The target is a sequence from TBCE, a tubulin-folding protein of amniotes, and may represent a single domain. The binding site centres on a loop rich in charged residues, flanked by strands and a helical aromatic patch.

Target sequence: GSSGSSGQLLTLKIKCSNQPERQILEKQLPDSMTVQKVKGLLSRLLKVPVSELLLSYESSKMPGREIELENDLQPLQFYSVENGDCLLVRWSGPSSG

Starting antibody Fv: VH: QVQLTESGPGLVAPSQSLSITCTVSGFSLSHYLMHWVRQPPGKGLEWLVVIWLRGYKDYNSALKSRLSISKDNSKSQVFLKMNSLQTDDTAMYYCARGTSMKYWGQGTTLTVSS VL: DIELTQSPATLSVTPGDSVSLSCRASQSVRSNLHWYQQKSHESPRLLIKYASFLMSGIPSRFSGSGSGTDFTLSINSVETEDFGMYFCQQSGSKTFTFGGGTKLEIK

Structure prediction before any mutation:
């Protein structure tokens, strides 16, 4: 059940930035969900550490323009992510040690 | 670490074209959007152009007809061309990374003079 | 393109004064507004992103507020190192315009 003020549920396509024509999965996420929590979900699903994940979104109104979700503590609503948008995941780069 | 370095011709005659290069290190150009921004002597910052991760481009509308941007991900370089230079194009030219531009190069000065 | 109007053009203050700098957008940018400091012969330095989020390493005397079209950068108890130019920049569209700047100078 909901607790406190409810956010709208967004149906979001999830893709890798380097293969944007391939949808990895589709999820319903509340627009109140923080970037941090989205990264946690994707970390578990993709088996990639949260610290290596970079997220952006692509609005249907601005195709090809990936907007970085830079502040982990902000909800998706802060960035104006809308129903049907794409979340794009990429890695910060391989560890070269 | 993240580094951006601009390089260009320094002095160019009016009516000629500018070509300047931003060389980056510490990140992949396929992961971040990149900008060119200029600043005439004693004046404010003027945003010129962005190249998005997948190569889409958006321009300052007043300058769009004279500007082009491209990048070479394998060389870690972003390129700016500006045609039909005039003396009021004299400025410091910066490249910068990101939606909120945290990382800037040191800039390269272009003087347009006869 | 979205126009950003900064006011005042110049603020002359004594160290220890508290000041507010204004940035107004020609249309809503929501919270997509960022503030920069630039000292002579230096590249701009990002102070605040997304209206109110202070960058790491920036003194806590700086703060930002606003949303939509009206934004404010506040400096509580100006220090001598704070004198210089301040610019706002929007990212609420496909373009990334800057305001004309506010010069903060010693009185």
């Amino acid at each position: 059940g909901s607790s406190g003020s409810s956010g709208q549920l967004l149906t979001l396509k999830i893709k890798c930035s380097n293969q944007p024509e391939r949808q990895i999965l589709e999820k319903q996420l509340p627009d109140s969900m923080t970037v941090q929590k989205v990264k946690g979900l994707l970390s578990r699903l993709l088996k990639v550490p949260v610290s290596e994940l970079l997220l952006s979104y692509e609005s249907s109104k601005m195709p090809g323009r990936e907007i970085e979700l830079e502040n982990d503590l902000q909800p998706l609503q802060f960035y104006s992510v809308e129903n049907g948008d794409c979340l794009l995941v990429r890695w910060s780069g391989p560890s070269s040690g | 670490q993240v580094q951006l370095t601009e390089s260009g011709p320094g002095l160019v005659a009016p009516s000629q074209s500018l070509s300047i290069t931003c060389t980056v290190s510490g990140f992949s150009l396929s992961h971040y959007l990149m900008h060119w921004v200029r600043q005439p002597p004693g004046k404010g910052l003027e945003w010129l152009v962005v190249i998005w991760l997948r190569g889409y481009k958006d321009y300052n509308s007043a300058l769009k007809s004279r500007l082009s941007i491209s990048k070479d991900n394998s060389k870690s370089q972003v390129f700016l061309k500006m045609n039909s230079l005039q003396t009021d194009d004299t400025a410091m030219y910066y490249c910068a990374r990101g939606t909120s531009m945290k990382y800037w190069g040191q800039g390269t000065t272009l003087t347009v003079s006869s | 393109d979205i126009e950003l109007t900064q006011s005042p053009a110049t603020l002359s203050v004594t160290p220890g004064d508290s000041v507010s700098l204004s940035c107004r957008a020609s249309q809503s940018v929501r919270s997509n507004l960022h503030w920069y400091q630039q000292k002579s012969h230096e590249s701009p330095r990002l102070l605040i992103k997304y209206a109110s989020f202070l960058m790491s390493g920036i003194p806590s005397r700086f703060s930002g507020s606003g949303s939509g079209t009206d934004f404010t950068l506040s400096i509580n108890s100006v220090e001598t190192e704070d004198f210089g130019m301040y610019f706002c920049q929007q990212s609420g569209s496909k373009t990334f315009t800057f305001g004309g700047g506010t010069k903060l100078e010693i009185k």

The structures and binding effects described here come from computation, not experiment. Numbering runs sequentially along each chain. Binder residues are marked VH or VL, and unmarked residues belong to the target. Each mutant is made from, and compared with, the baseline: the best design so far.

## Mutant 1

VL R30 hydrogen-bonds to S80, while VL Y50 lies against E70, F78 and Y79. What do VL R30S and VL Y50E do together?

Prediction: Computed binding goes up, and both mutations enter the baseline. VL S30 makes no lasting contact, but VL E50 keeps the aromatic neighbours and hydrogen-bonds to N71 and Y79. These bonds may outweigh repulsion from nearby E70, though neither mutation is tested alone.

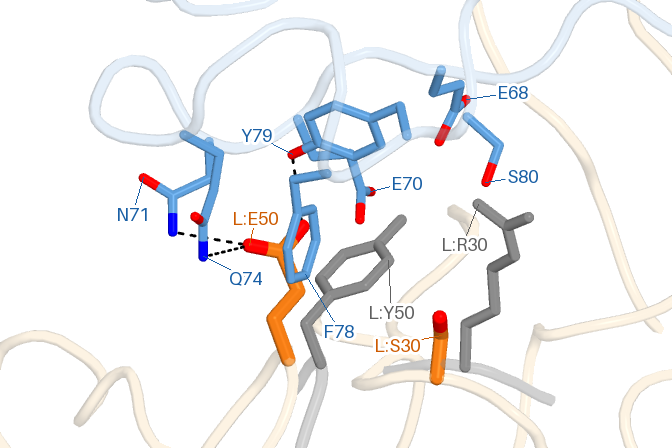
VL Y50E and VL R30S near E70, N71, Y79 and S80, with old side chains gray, new ones orange and target residues blue. These views use one predicted model apiece and draw its polar contacts as dashes; the text follows the consensus of the predictions, so the two can differ.

## Mutant 2

VH G98, in CDR-H3, only grazes E68 and E70. How does VH G98S fare?

Prediction: The mutation is expected to enhance affinity and is kept. Serine's contacts are just as marginal, so they do not explain the gain. It may restrain a loop that glycine leaves flexible.

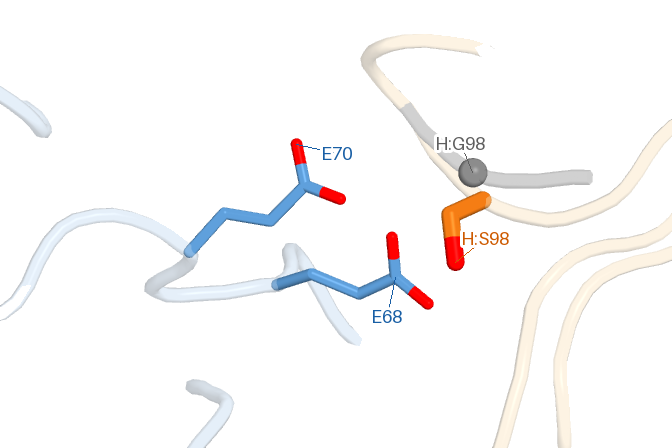
VH G98S beside E68 and E70.

## Mutant 3

VH R54 forms salt bridges with E58 and E66, and VH T99 hydrogen-bonds to E68 through backbone and side chain. What follows from VH R54N with VH T99Y?

Prediction: Predicted affinity falls sharply, and the baseline stands. The binder shifts, with VH N54 bonding to the G64 backbone, VH Y99 resting on I67, and VH H31 losing R90. Losing the bonds to E68 is a plausible cause, but the pairing prevents firm attribution.

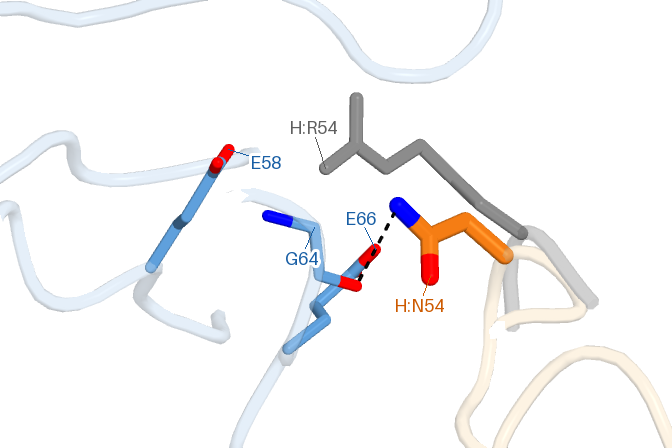
VH R54N with E58, G64 and E66.

## Mutant 4

In CDR-H1, VH S30 brushes R90, while VH L33 contacts E68 and bonds to it through the backbone. What is the effect of VH S30D plus VH L33Y?

Prediction: The pair is predicted to be strongly deleterious and is dropped. VH D30 has no stable partner. VH Y33 still meets E68, but the hydrogen bonds from VH positions 33 and 99 disappear, although VH S98 gains one. The larger ring may disturb the fit around this glutamate.

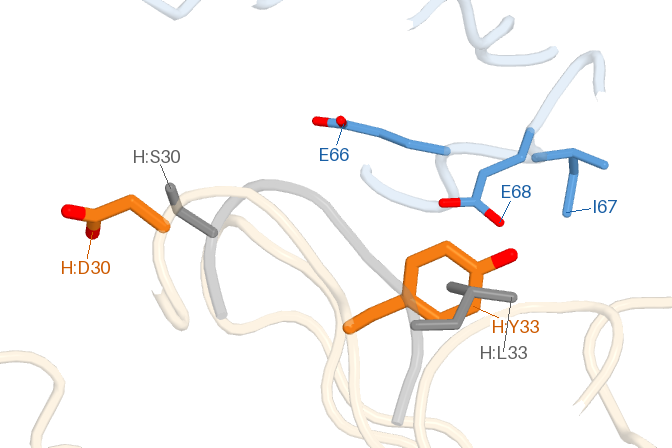
VH L33Y and VH S30D with E66, I67 and E68.

## Mutant 5

VH H31 touches L54 and R90, and VL E50 hydrogen-bonds to N71, Q74 and Y79. What happens with VH H31W and VL E50M?

Prediction: Computed binding goes down steeply, so neither is kept. VH W31 retains a backbone bond to R90 and reaches S92. VL M50 stays against F78 and Y79 but loses the hydrogen bonds, a likely cost of placing a nonpolar side chain among polar partners.

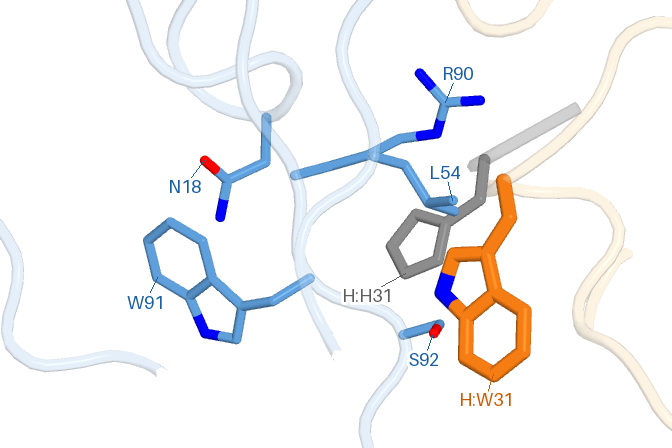
VH H31W near L54, R90, W91 and S92.

## Mutant 6

VH H31 sits against L54 and R90, while VL K94, in CDR-L3, contacts M62 and the similarly charged R65. How do VH H31F and VL K94F affect binding?

Prediction: Predicted affinity rises, and this becomes the baseline. VH F31 adds W91 to its contacts, and VL F94 adds I67 while removing a positive charge beside R65. Better nonpolar packing, relief of repulsion or both could account for the gain.

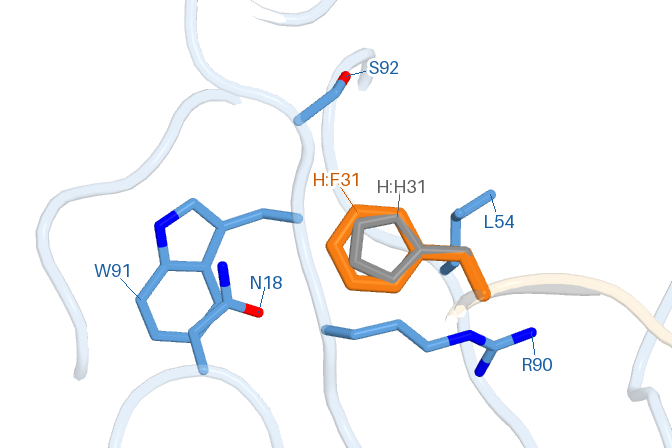
VH H31F beside L54, R90 and W91.

## Mutant 7

VH L33 rests on E68, and VL S31 on F78. What comes of VH L33I with VL S31A?

Prediction: The pair is predicted to be neutral, leaving the baseline in place. Both contacts persist, and VH I33 makes a backbone bond to E68. These modest changes in shape probably preserve the fit.

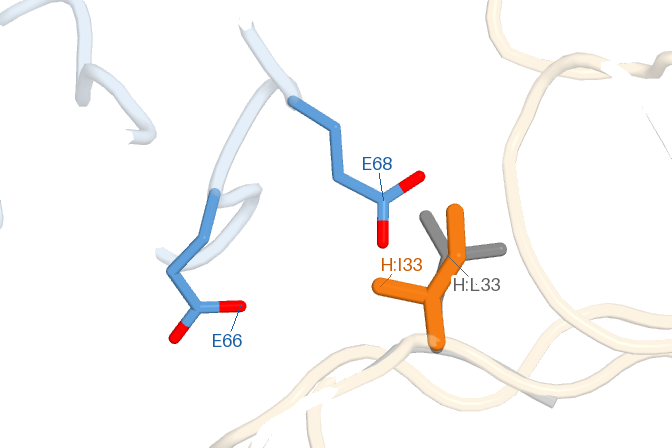
VH L33I next to E66 and E68.

## Mutant 8

VH G26 has no regular target contact, whereas VH R54 pairs with E58 and E66. What do VH G26S and VH R54K change?

Prediction: Computed binding stays about level, and neither is adopted. VH S26 remains unengaged. VH K54 keeps the E58 salt bridge and a backbone bond to E66, so the lost salt bridge to E66 seems dispensable.

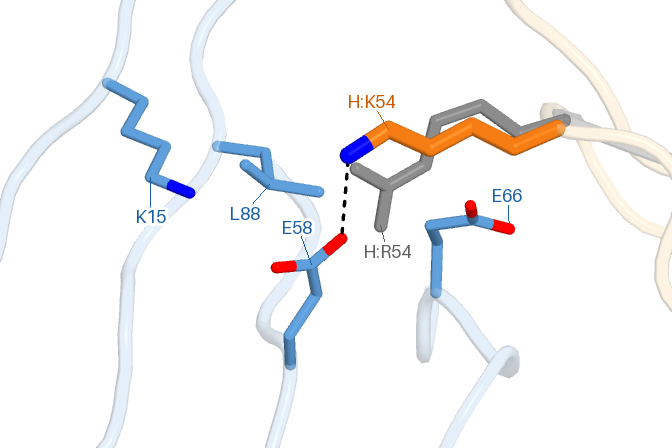
VH R54K among K15, E58, E66 and L88.

## Mutant 9

VH Y56 lies along G64 and R65, hydrogen-bonding to the latter, and VL E50 bonds to N71, Q74 and Y79. How does VH Y56Q with VL E50M compare?

Prediction: Predicted affinity is much lower, and the mutant is discarded. VH Q56 still touches G64 and R65, and VL M50 touches F78 and Y79, but both lose their hydrogen bonds. The parallel with mutant 5 points toward VL E50M without isolating it.

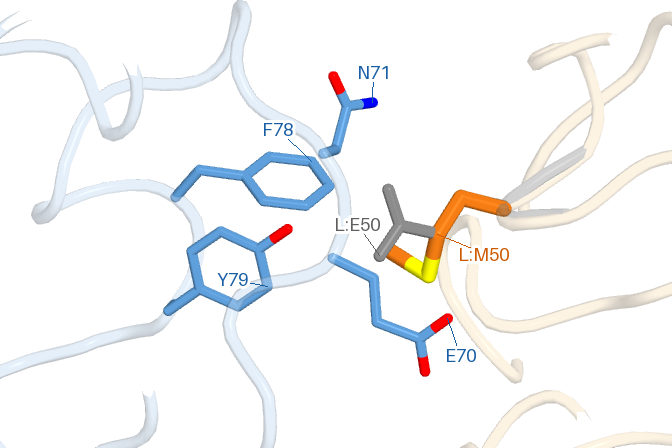
VL E50M near E70, N71, F78 and Y79, with the old binder overlaid on the new pose.

## Mutant 10

VH Y32 contacts L54, while VL F53 covers N71 and L73. What results from VH Y32F and VL F53E?

Prediction: Together they are expected to reduce affinity and are set aside. VH F32 still meets L54. VL E53 hydrogen-bonds to N71 but leaves L73, and VL E50 loses its bond to Q74. Trading nonpolar contact for another acid near VL E50 may be the cost.

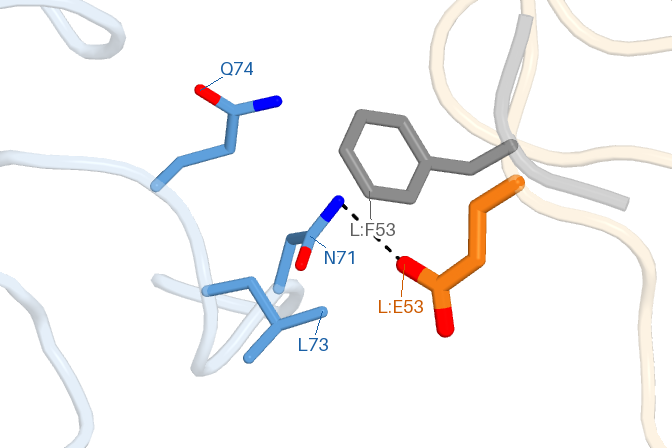
VL F53E with N71, L73 and Q74.

## Mutant 11

VH F31 nestles against L54, R90 and W91, and VH R54 bridges to E58 and E66. What if VH F31W and VH R54F are combined?

Prediction: Predicted affinity is essentially unchanged, as is the baseline. VH W31 adds S92, while VH F54 exchanges its polar bonds for packing against E66 and L88. Either the packing compensates or the salt bridges contribute little.

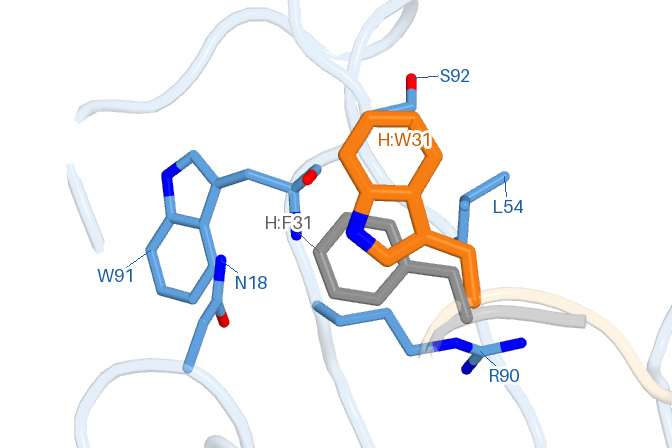
VH F31W beside L54, R90, W91 and S92.

## Mutant 12

VH S98 skims E68 and E70, and its neighbour VH T99 hydrogen-bonds to E68. How does the interface respond to VH S98H and VH T99Y?

Prediction: Computed binding goes down markedly, and both are rejected. VH H98 bonds to E68, but VH Y99 gives up that residue for I67, and VH L33 loses its E68 contact. As in mutant 3, tyrosine may be too bulky to take threonine's place.

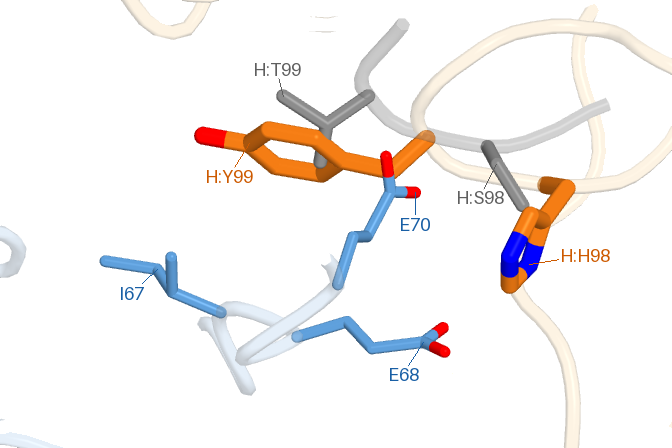
VH T99Y and VH S98H near I67, E68 and E70.

## Mutant 13

VH G26 lacks a consistent partner, and VH R54 engages E58 and E66. What does VH G26S do alongside VH R54G?

Prediction: The combination is predicted to be neutral and is not retained. VH S26 again finds no partner, and VH G54 keeps only the backbone bond to E66. The salt bridges thus appear unnecessary, strengthening the case against VH T99Y in mutant 3.

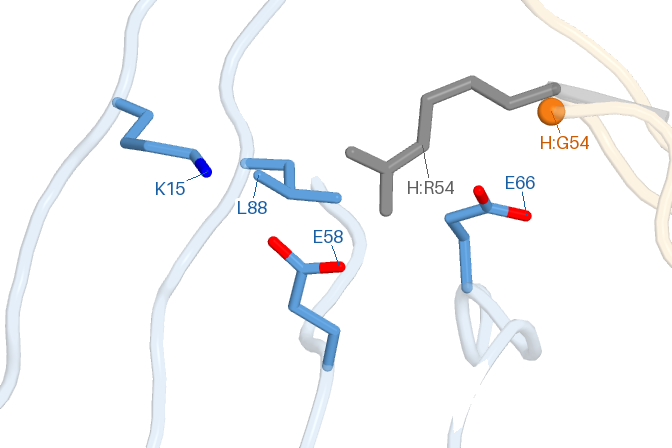
VH R54G with K15, E58, E66 and L88.

## Mutant 14

The framework residue VL K49 bonds to the E70 backbone and touches N71. What is expected of VL K49R?

Prediction: Predicted affinity holds steady, so lysine stays. Arginine keeps the backbone bond and gains a salt bridge to E70, but leaves N71. The changes may offset each other, and an exposed salt bridge often barely repays the cost of displacing water.

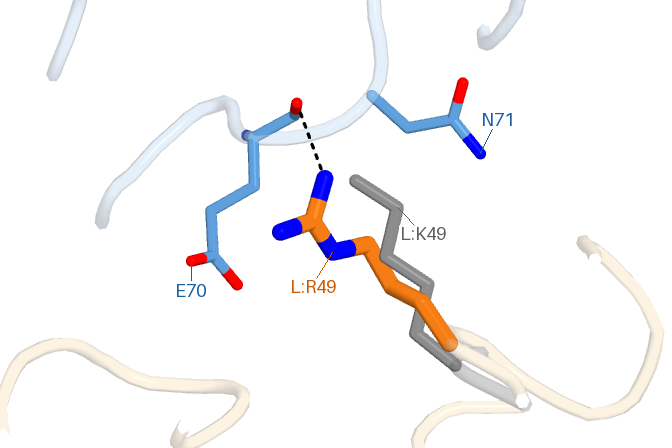
VL K49R beside E70 and N71.

## Mutant 15

VH F31 contacts L54, R90 and W91. What does VH F31W do alone?

Prediction: Computed binding is about the same, and phenylalanine remains. Tryptophan lies against L54 and S92 and preserves the backbone bond to R90, so either ring seems to fit. This tolerance further implicates VL E50M in mutant 5.

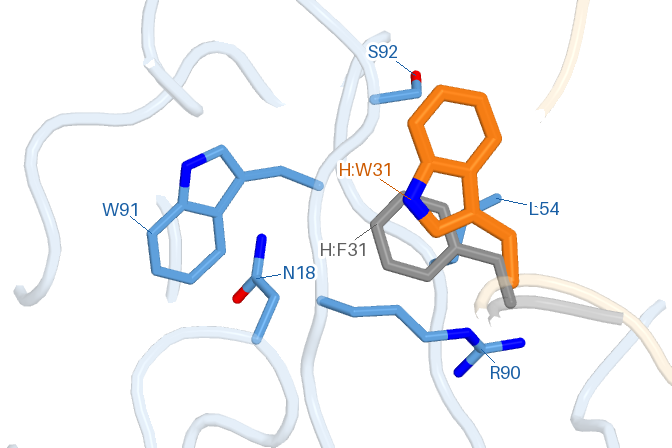
VH F31W among N18, L54, R90, W91 and S92.

## Mutant 16

VL E50 bonds to N71, Q74 and Y79, while VL F94 meets M62, R65 and I67. Where do VL E50H and VL F94W lead?

Prediction: They are expected to reduce affinity greatly and are not kept. VL W94 holds the same partners, whereas VL H50 rests on E70 and F78 without glutamate's hydrogen bonds. That loss is the likelier cause, although tryptophan's bulk could contribute.

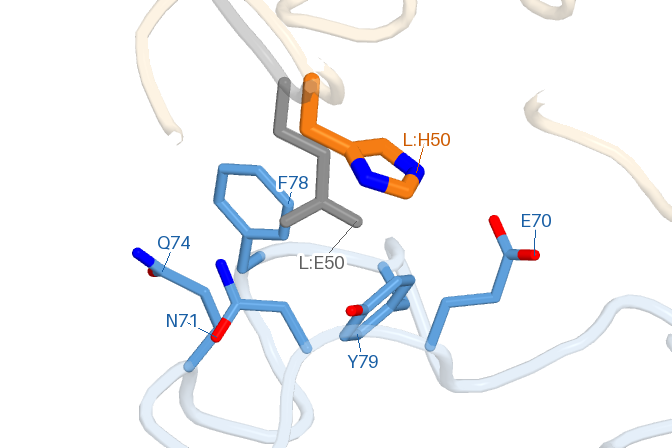
VL E50H near E70, N71, Q74, F78 and Y79.

## Mutant 17

VL S31, in CDR-L1, touches F78. What is the consequence of VL S31Y?

Prediction: The mutation is predicted to be neutral, and the baseline stands. Tyrosine contacts only F78, as serine and alanine do, suggesting that size matters little here.

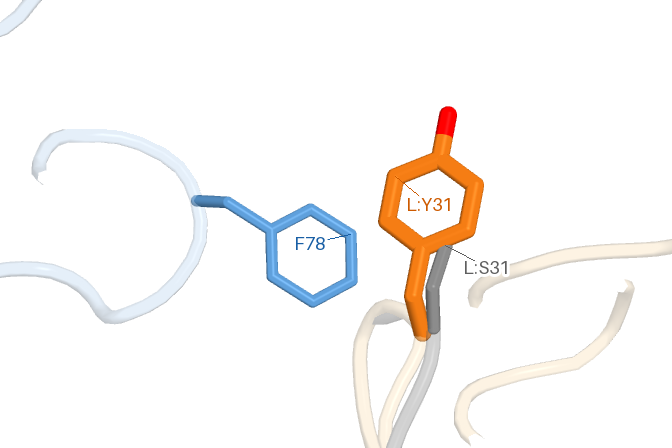
VL S31Y next to F78.

## The resulting design

The best design is mutant 6, which carries VH H31F, VH G98S, VL R30S, VL Y50E and VL K94F. Its predicted affinity is far higher than that of the starting Fv, and its interface is modelled with confidence.

Final sequence: VH: QVQLTESGPGLVAPSQSLSITCTVSGFSLSFYLMHWVRQPPGKGLEWLVVIWLRGYKDYNSALKSRLSISKDNSKSQVFLKMNSLQTDDTAMYYCARSTSMKYWGQGTTLTVSS VL: DIELTQSPATLSVTPGDSVSLSCRASQSVSSNLHWYQQKSHESPRLLIKEASFLMSGIPSRFSGSGSGTDFTLSINSVETEDFGMYFCQQSGSFTFTFGGGTKLEIK

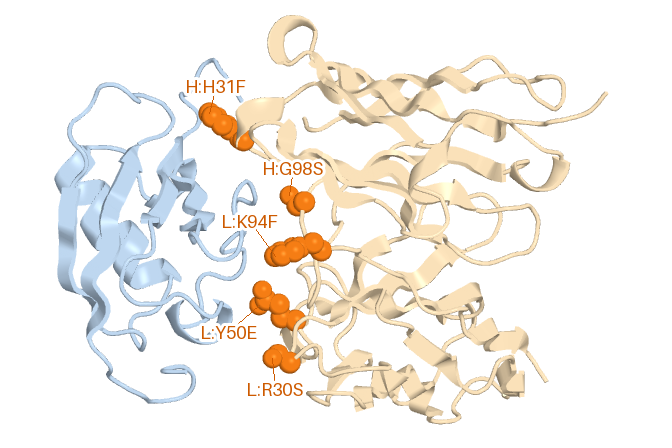
The whole final complex, with the target pale blue, the binder pale orange and side chains that differ from the start as orange spheres.

## What this target wants

The predictions favor compact hydrogen-bonding residues against the target's acidic loop: VH T99 at E68 and VH S100 at E70, with serine at VH 98 and leucine or isoleucine at VH 33. They also favor glutamate at VL 50, which bonds to N71, Q74 and Y79 despite the nearby charge of E70.

Around these polar contacts, the favored designs place aromatic rings: phenylalanine or tryptophan at VH 31 by L54 and R90, VL F53 over N71 and L73, and VL F94 against M62, R65 and I67. VH W52, VH Y56 and VH D58 also engage R65, though their separate contributions are untested. VH 54 and VL 31 tolerate varied side chains, and an added salt bridge from VL 49 brings no computed gain.

The changes to avoid are tyrosine at VH 33 or VH 99, methionine or histidine at VL 50 and, less severely, glutamate at VL 53. Each appears only alongside another mutation, so the evidence is strongest at VH 99 and VL 50, where predicted affinity falls with different accompanying mutations.